# Nanobody design against the ATP synthase epsilon chain

The target is the ATP synthase epsilon chain from Rhodospirillales.

Target sequence: MLWPRASVWPKRRPERHGRAERSDHGMAAETILLEIVTPVRLMRSESVHLAVLPGESGNLGVLPRHAPLLSSLRPGTIDIHDERMKVVDQIFVEQGFVDVIPERCTVLAEVAIPMKDISRDYAEERLKRATDALMVAETFGARQGAERELRAAEAMTAAVDEYQKRQQG

Starting nanobody, numbered sequentially along the chain: EVQLLESGGGLVQPGGSLRLSCAASGRTSSIVAMAWFRQAPGKERELVSEIKSDGSTRYADSVKGRFTISRDNSKNTLYLQMNSLKPEDTAVYYCNAITRRKRGLRDYWGQGTLVTVSS

Predicted starting complex, target first:
Amino acid sequence: MLWPRASVWPKRRPERHGRAERSDHGMAAETILLEIVTPVRLMRSESVHLAVLPGESGNLGVLPRHAPLLSSLRPGTIDIHDERMKVVDQIFVEQGFVDVIPERCTVLAEVAIPMKDISRDYAEERLKRATDALMVAETFGARQGAERELRAAEAMTAAVDEYQKRQQG
Amino acid sequence: EVQLLESGGGLVQPGGSLRLSCAASGRTSSIVAMAWFRQAPGKERELVSEIKSDGSTRYADSVKGRFTISRDNSKNTLYLQMNSLKPEDTAVYYCNAITRRKRGLRDYWGQGTLVTVSS
């Protein structure tokens, strides 16, 4: 699978000194509007320098003026980076899609929870419940439901591990 | 990853017998349970029998006493011995394996093998 931006991570922009012209006129080129929407509310609406999304086929880095893109999301975190490319916020999502245009990145998700609001106990209990459900399931539908919940719980537990390490370092 | 390949399906008369096999390959040491499911036309795929790594087994009520699940650990192969077959046993039979992951479980499925019981 070939995305057009294997090298989309920011490089130093050309200086205006070679002036001049045209590429400089955008002025707002350093941020893109990130919207995260759930069925119950608009969870986030902010301009960001970079968002890294958990695309089903791999992580998606979204920078200003990104080409149009529609993708499903796997359970995982949306990582928001500052202008120095440091992760400054993480939001856990599941059962979602992303619609990117050059001016805006819109995430539609059933679940969107800031990582600061997810406890390790919650994530581990969710994993235990999903594991138990898989072992007792007697129909294909129950097996598939338990498998989906296991994928989400494993992603959440991994996200908690990463978040807590980031808070310590 | 675990890959499962079923064999042994076919056409058989009521009262007959058939033995299904499922060869497991890949990271088979992580398997904690294996099972047979079946899907009859118009019905949801459902559990027929399961054997866990400790050797304990369970069976659907409709097959108890007629079907026997077993596993050959040296060949990583799951078997289902089906005796006293009835037309109601007609279905696609699927092999399933549950594996232990670092923090959870995953299940894997074979492609299925058709069993037809008809007079």
């Amino acid at each position: 699978m070939l995305w057009p931006r294997a090298s989309v991570w920011p490089k130093r922009r050309p200086e205006r000194h070679g002036r001049a012209e045209r590429s400089d006129h955008g002025m707002a080129a350093e941020t893109i509007l990130l919207e995260i929407v759930t069925p119950v509310r608009l969870m986030r609406s902010e301009s960001v320098h970079l968002a890294v999304l958990p695309g089903e086929s791999g992580n998606l880095g979204v920078l200003p003026r990104h080409a149009p893109l529609l993708s499903s999301l796997r359970p995982g975190t949306i990582d928001i980076h500052d202008e120095r490319m440091k992760v400054v916020d993480q939001i856990f999502v599941e059962q979602g899609f992303v619609d990117v245009i050059p001016e805006r990145c819109t995430v539609l998700a059933e679940v969107a929870i800031p990582m600061k609001d997810i406890s390790r106990d919650y994530a581990e209990e969710r994993l235990k419940r999903a594991t138990d459900a898989l072992m007792v399931a007697e129909t294909f539908g129950a097996r598939q439901g338990a498998e989906r919940e296991l994928r989400a719980a494993e992603a959440m537990t991994a996200a908690v591990d990463e978040y807590q390490k980031r808070q310590q370092g | 990853e675990v890959q499962l390949l079923e064999s042994g399906g076919g056409l058989v008369q009521p009262g007959g017998s058939l033995r299904l096999s499922c060869a497991a390959s890949g990271r088979t040491s992580s398997i904690v349970a294996m099972a047979w499911f079946r899907q009859a036309p118009g019905k949801e795929r459902e559990l027929v029998s399961e054997i866990k790594s400790d050797g304990s087994t369970r069976y659907a009520d409709s097959v108890k006493g007629r079907f026997t699940i077993s596993r050959d650990n040296s060949k990583n192969t799951l078997y289902l011995q089906m005796n006293s077959l009835k037309p109601e046993d007609t279905a696609v039979y699927y092999c399933n394996a549950i594996t232990r992951r670092k923090r959870g479980l995953r299940d894997y499925w074979g492609q299925g093998t058709l069993v037809t019981v008809s007079s």

Every structure and outcome here is computed, and none comes from measurement.

## The target surface from Leu134 to Arg151

In the first candidate, Ile98Glu in the binder's CDR3, the predicted interaction with the target is weakened. Ile98 rests against target Leu134 and Met135, whereas the variant cannot be placed reliably. Burying a carboxylate against hydrophobic side chains is probably costly.

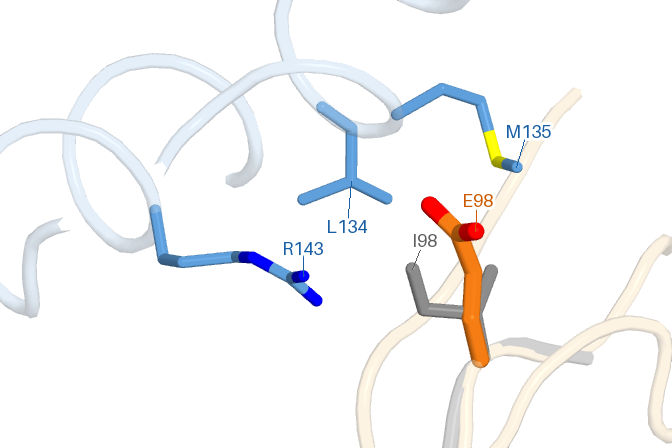
Ile98Glu, laid onto the earlier pose near Leu134, Met135 and Arg143, with the old side chain gray, the new one orange and target residues blue. In every panel, a dashed line is a polar contact in that particular model; the discussion ignores those that don't recur across predictions.

Arg58Trp in CDR2, compared with the working design, produces looser predicted binding. Arg58 hydrogen-bonds to the backbone of target Met135 and forms a salt bridge with Glu138, although it lies near the like-charged Arg143. The variant's position is uncertain, perhaps because tryptophan cannot supply that salt bridge.

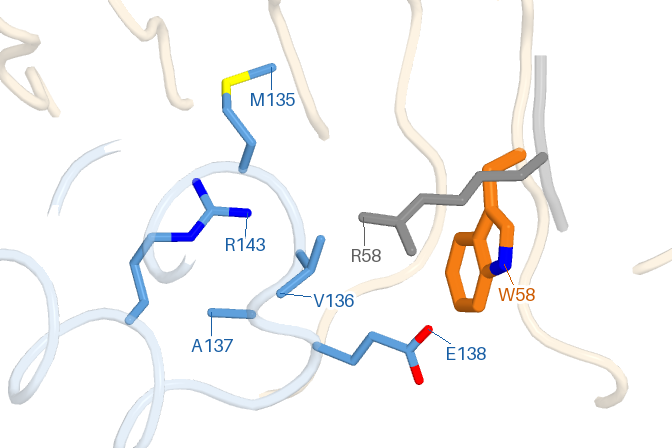
Arg58Trp beside target Met135 to Glu138 and Arg143.

With Asn96Trp in place, computed binding falls. Asn96, at the base of CDR3, hydrogen-bonds to target Arg143. No dependable complex emerges with tryptophan, suggesting that a large ring fits poorly where a small amide serves.

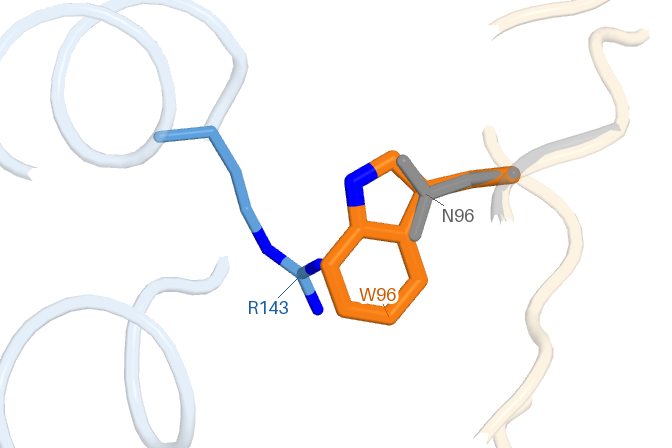
Asn96Trp, overlaid on the earlier pose beside target Arg143.

The CDR3 candidate Arg106Trp shows poorer predicted binding. Arg106 sits near target Arg151, so removing its charge might relieve repulsion, yet the variant has no well-defined placement. The contacts do not explain this, and the starting sequence remains the working design.

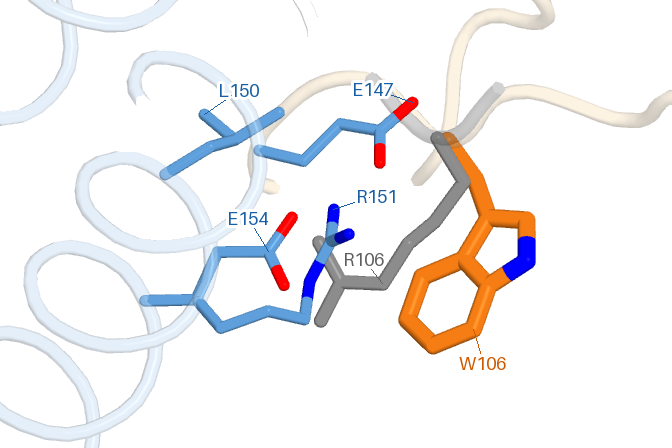
Arg106Trp among target Glu147, Leu150, Arg151 and Glu154.

## CDR2 and the CDR3 loop

The next candidate combines Glu50Gln in CDR2 with Gly104Arg in CDR3, and the predicted verdict is a greatly improved binder. Glu50 only grazes target Met135 and Arg143, while Gln50 hydrogen-bonds to the Met135 backbone. Gly104 has little contact, while Arg104 lies against target Glu154. Binder Lys52 also gains contact with Met135 and Arg58 with Val136, although Arg103 and Leu105 give up some packing.

An amide can donate a hydrogen bond where a carboxylate cannot, and arginine complements an acidic neighbor. Either could help, and their effects cannot be separated. Both replacements enter the working design.

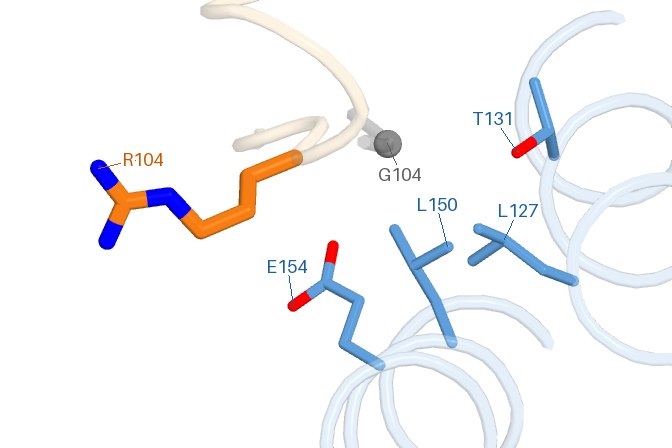
Gly104Arg with target Leu127, Thr131, Leu150 and Glu154.

In the Arg103Phe variant, the modelled interaction is weakened. In the working design, this CDR3 arginine forms a salt bridge with target Glu124 and leans on Leu127. Phenylalanine keeps only the Leu127 contact. The lost bridge need not be the cause, since a rigid hydrophobic ring may itself suit this charged neighborhood poorly.

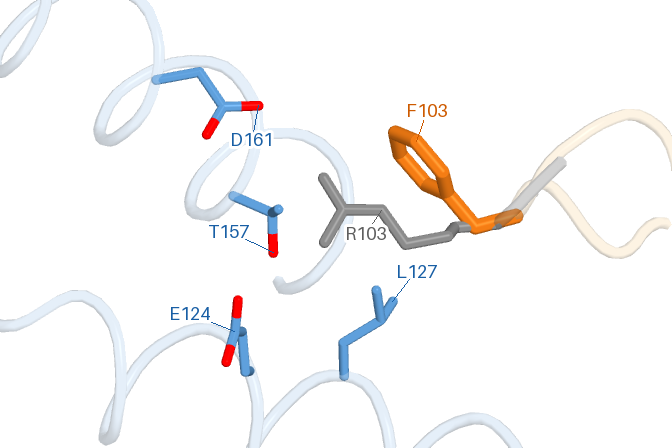
Arg103Phe with target Glu124, Leu127, Thr157 and Asp161.

Arg58Met produces much looser predicted binding than the working design. Arg58 now hydrogen-bonds to the backbones of target Met135 and Val136, alongside its salt bridge with Glu138. Methionine has a long flexible chain but neither the charge nor the donors, and its complex is unresolved. Together with the tryptophan result, this points to the importance of the guanidinium group.

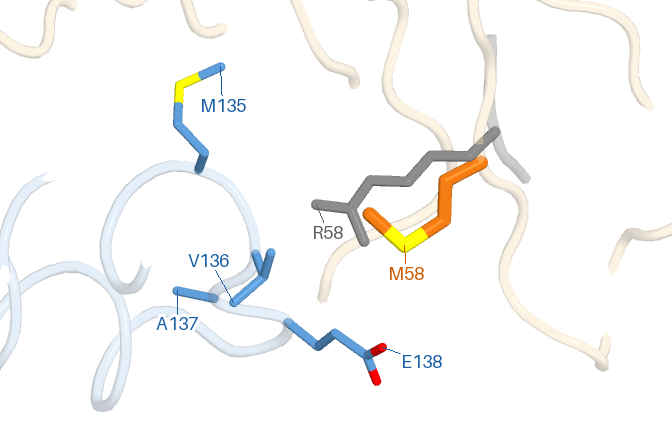
Arg58Met beside target Met135, Val136, Ala137 and Glu138.

With Ile98Met in place, expected binding falls. Methionine covers target Leu134 and Met135 as isoleucine does, but binder Gln50 and Arg58 lose their hydrogen bonds to the Met135 and Val136 backbones, respectively. Hydrophobicity alone seems insufficient: isoleucine's branched shape may keep the neighboring contacts aligned.

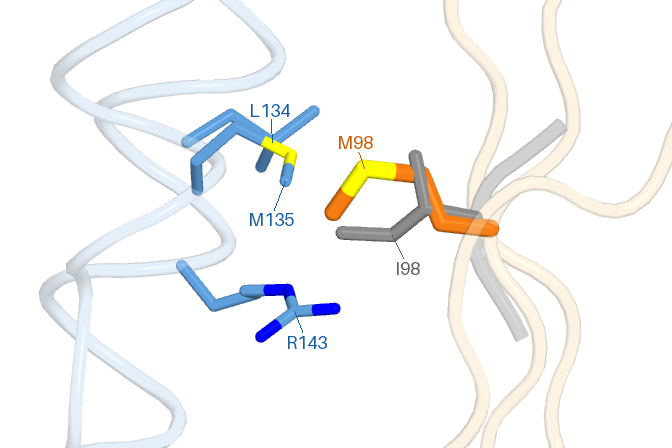
Ile98Met near target Leu134, Met135 and Arg143.

The CDR3 candidate Leu105Gln shows better predicted binding. Leu105 lies against target Thr131 and Leu134, with its backbone hydrogen-bonded to Glu154. Glutamine preserves these contacts, reaches Leu150 and adds a hydrogen bond to the Thr131 backbone. Its methylene groups apparently provide enough packing while its amide finds a polar partner. Gln105 is carried forward.

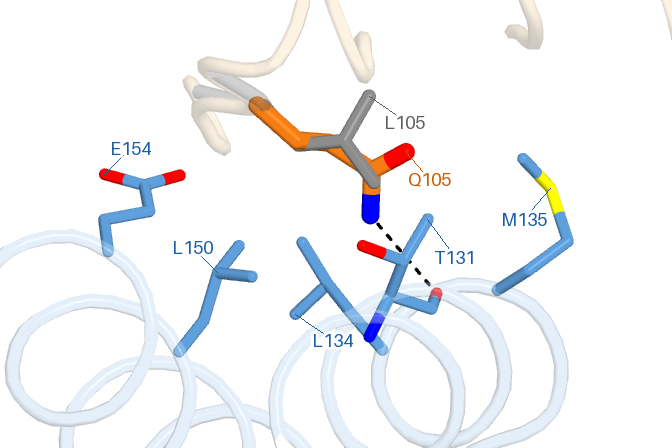
Leu105Gln among target Thr131, Leu134, Met135, Leu150 and Glu154.

For Ile98Met together with Arg106Trp, the computed verdict is a severely impaired binder. In the working design, Ile98 touches target Leu134, Met135 and Arg143, and Arg106 now forms a salt bridge with Glu154. The double variant cannot be positioned with any certainty. Each replacement is unfavorable alone in an earlier design, so both may contribute.

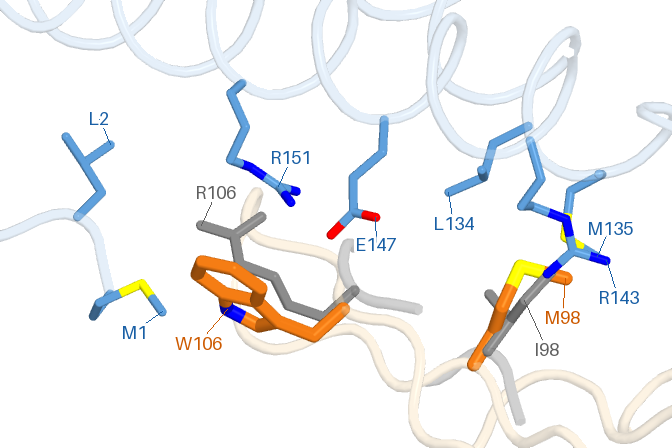
Ile98Met and Arg106Trp, with target residues including Leu134, Met135, Arg143, Glu147 and Arg151.

In the Arg101Met variant, the predicted interaction is preserved. Neither side chain makes lasting contact with the target from this CDR3 position, which probably explains the indifference. The working design keeps Arg101.

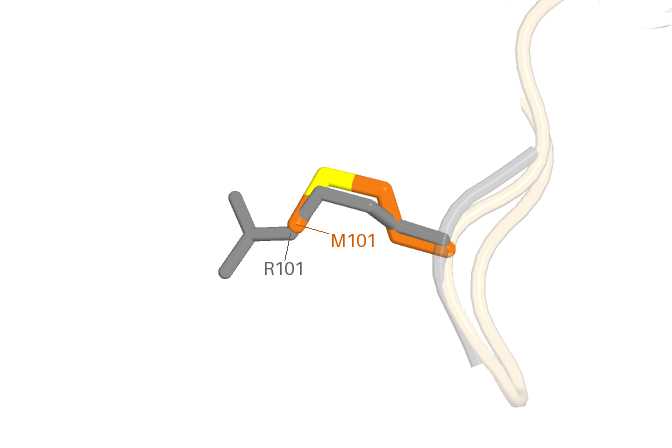
Arg101Met, with no target residue close enough to be drawn.

## Around target Arg143 and Glu147

Asp107Gln in CDR3, compared with the working design, produces tighter predicted binding. Asp107 touches target Leu134 and forms a salt bridge with Arg143, but also sits near the like-charged Glu147. Glutamine lies against all three and hydrogen-bonds to Gln144 and Glu147, while binder Gln50 gains a hydrogen bond to Arg143. Between opposite charges, a neutral amide appears to gain more than the lost salt bridge is worth. Gln107 joins the working design.

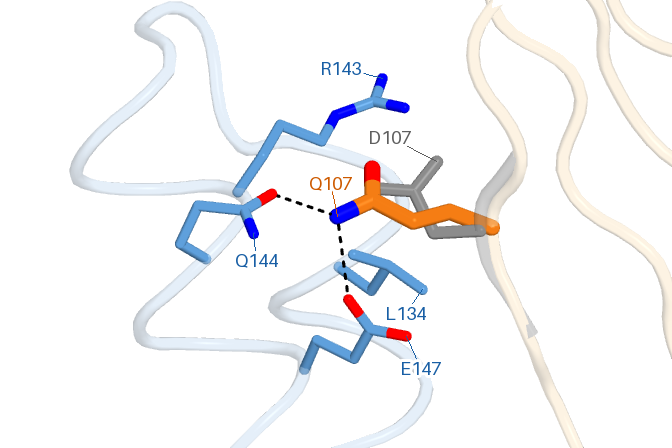
Asp107Gln among target Leu134, Arg143, Gln144 and Glu147.

With Asn96Arg in place, computed binding falls sharply. Asn96 hydrogen-bonds to target Arg143, and the variant yields no trustworthy arrangement. Arginine would bring like charges together and, as with tryptophan, may simply be too large.

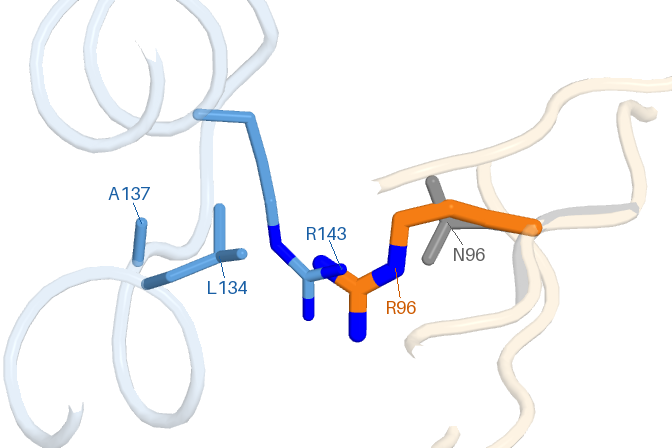
Asn96Arg, overlaid on the earlier pose near target Leu134, Ala137 and Arg143.

The Gln50Tyr candidate shows far poorer predicted binding. Gln50 links the target's Met135 backbone and Arg143 through hydrogen bonds. With tyrosine the placement is uncertain, plausibly because a bulky ring with a single hydroxyl cannot reproduce the amide's geometry.

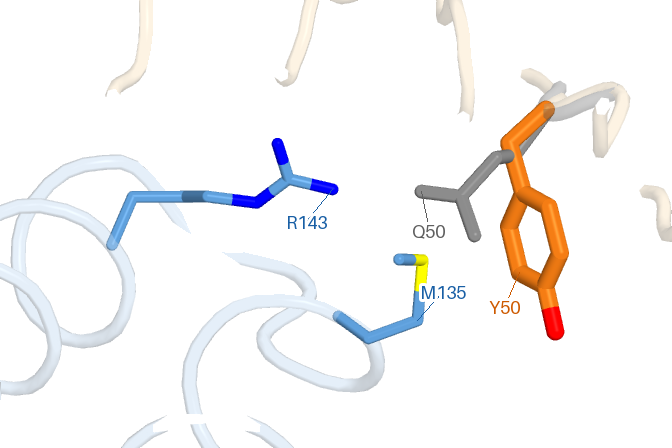
Gln50Tyr, overlaid on the earlier pose beside target Met135 and Arg143.

For Gln107Trp, the modelled verdict is a strongly impaired binder. Gln107 fits among target Leu134, Arg143, Gln144 and Glu147, whereas the variant finds no reliable fit. Tryptophan probably crowds the site and cannot match the hydrogen bonds to Gln144 and Glu147.

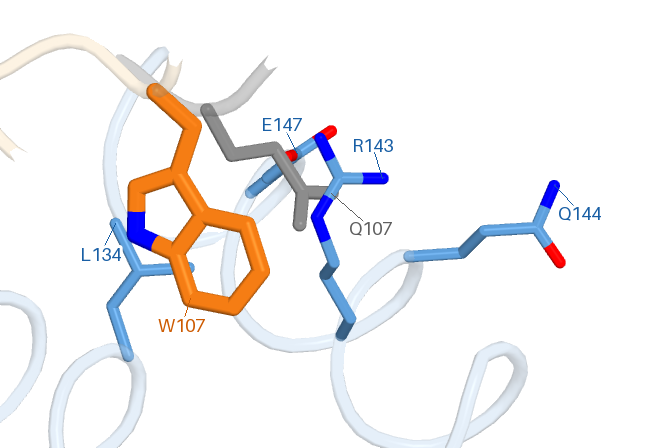
Gln107Trp with target Leu134, Arg143, Gln144 and Glu147.

## The basic residues of CDR3

In the Arg106Lys variant, the expected interaction is maintained. Arg106 lies against target Arg151 and forms a salt bridge with Glu154, while lysine merely brushes Glu147. That bridge therefore seems dispensable, and the trouble with tryptophan may be its bulk or lack of charge. The working design keeps Arg106.

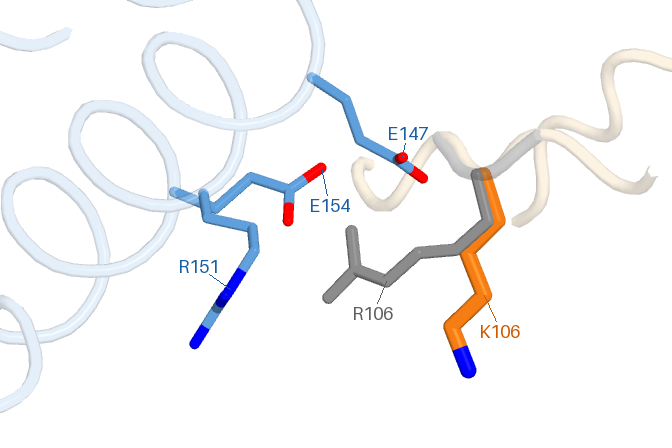
Arg106Lys near target Glu147, Arg151 and Glu154.

Arg103Ser produces predicted binding equivalent to that of the working design. Serine gives up the salt bridge with target Glu124 and makes only faint contact with Leu127 and Glu154. This suggests that the phenylalanine result reflects the ring rather than the missing charge. Arg103 is retained.

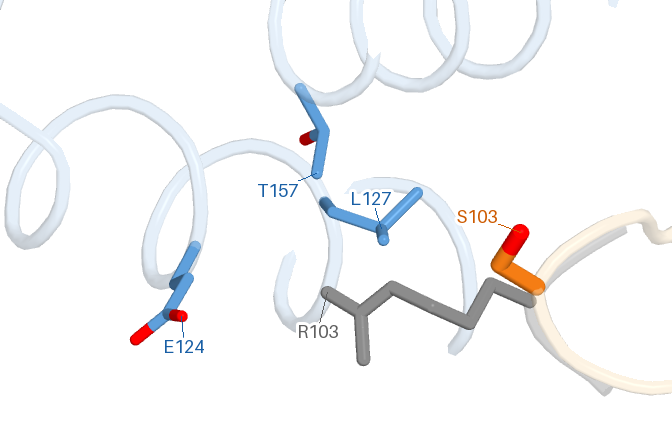
Arg103Ser near target Glu124, Leu127 and Thr157.

## The whole interface

The best design carries Glu50Gln, Gly104Arg, Leu105Gln and Asp107Gln. It is predicted to bind far better than the starting nanobody, with a confidently modelled interface.

Final sequence: EVQLLESGGGLVQPGGSLRLSCAASGRTSSIVAMAWFRQAPGKERELVSQIKSDGSTRYADSVKGRFTISRDNSKNTLYLQMNSLKPEDTAVYYCNAITRRKRRQRQYWGQGTLVTVSS

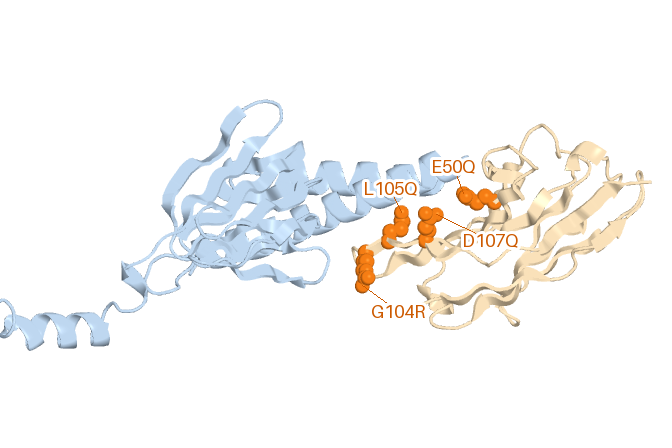
The final complex, with the target pale blue, the binder pale orange and the side chains that differ from the start as orange spheres.

The predictions favor a binder that covers target Leu134 and Met135 while hydrogen-bonding to the adjacent backbone and to Arg143. That means branched, hydrophobic isoleucine at binder position 98, arginine at 58 facing target Glu138, and small, neutral asparagine at 96. Glutamine is favored at 105 and 107, where it combines packing with hydrogen bonds. Gln50 and Arg104 are supported as a pair, although Arg104 has no steady contact in the final model.

Binder framework residues Phe37, Glu44, Arg45, Leu47 and Trp109 meet the target's loop at Glu138 and Thr139 and the helix that follows, partly through backbone pairing, but their replacement is untested. Binder position 101 tolerates methionine, 103 serine and 106 lysine.

The predictions disfavor aromatic rings at binder positions 50, 58, 96, 103, 106 and 107, methionine at 58 or 98, negative charge at 98 or 107, and arginine at 96. On this surface, they favor well-placed amides over added bulk.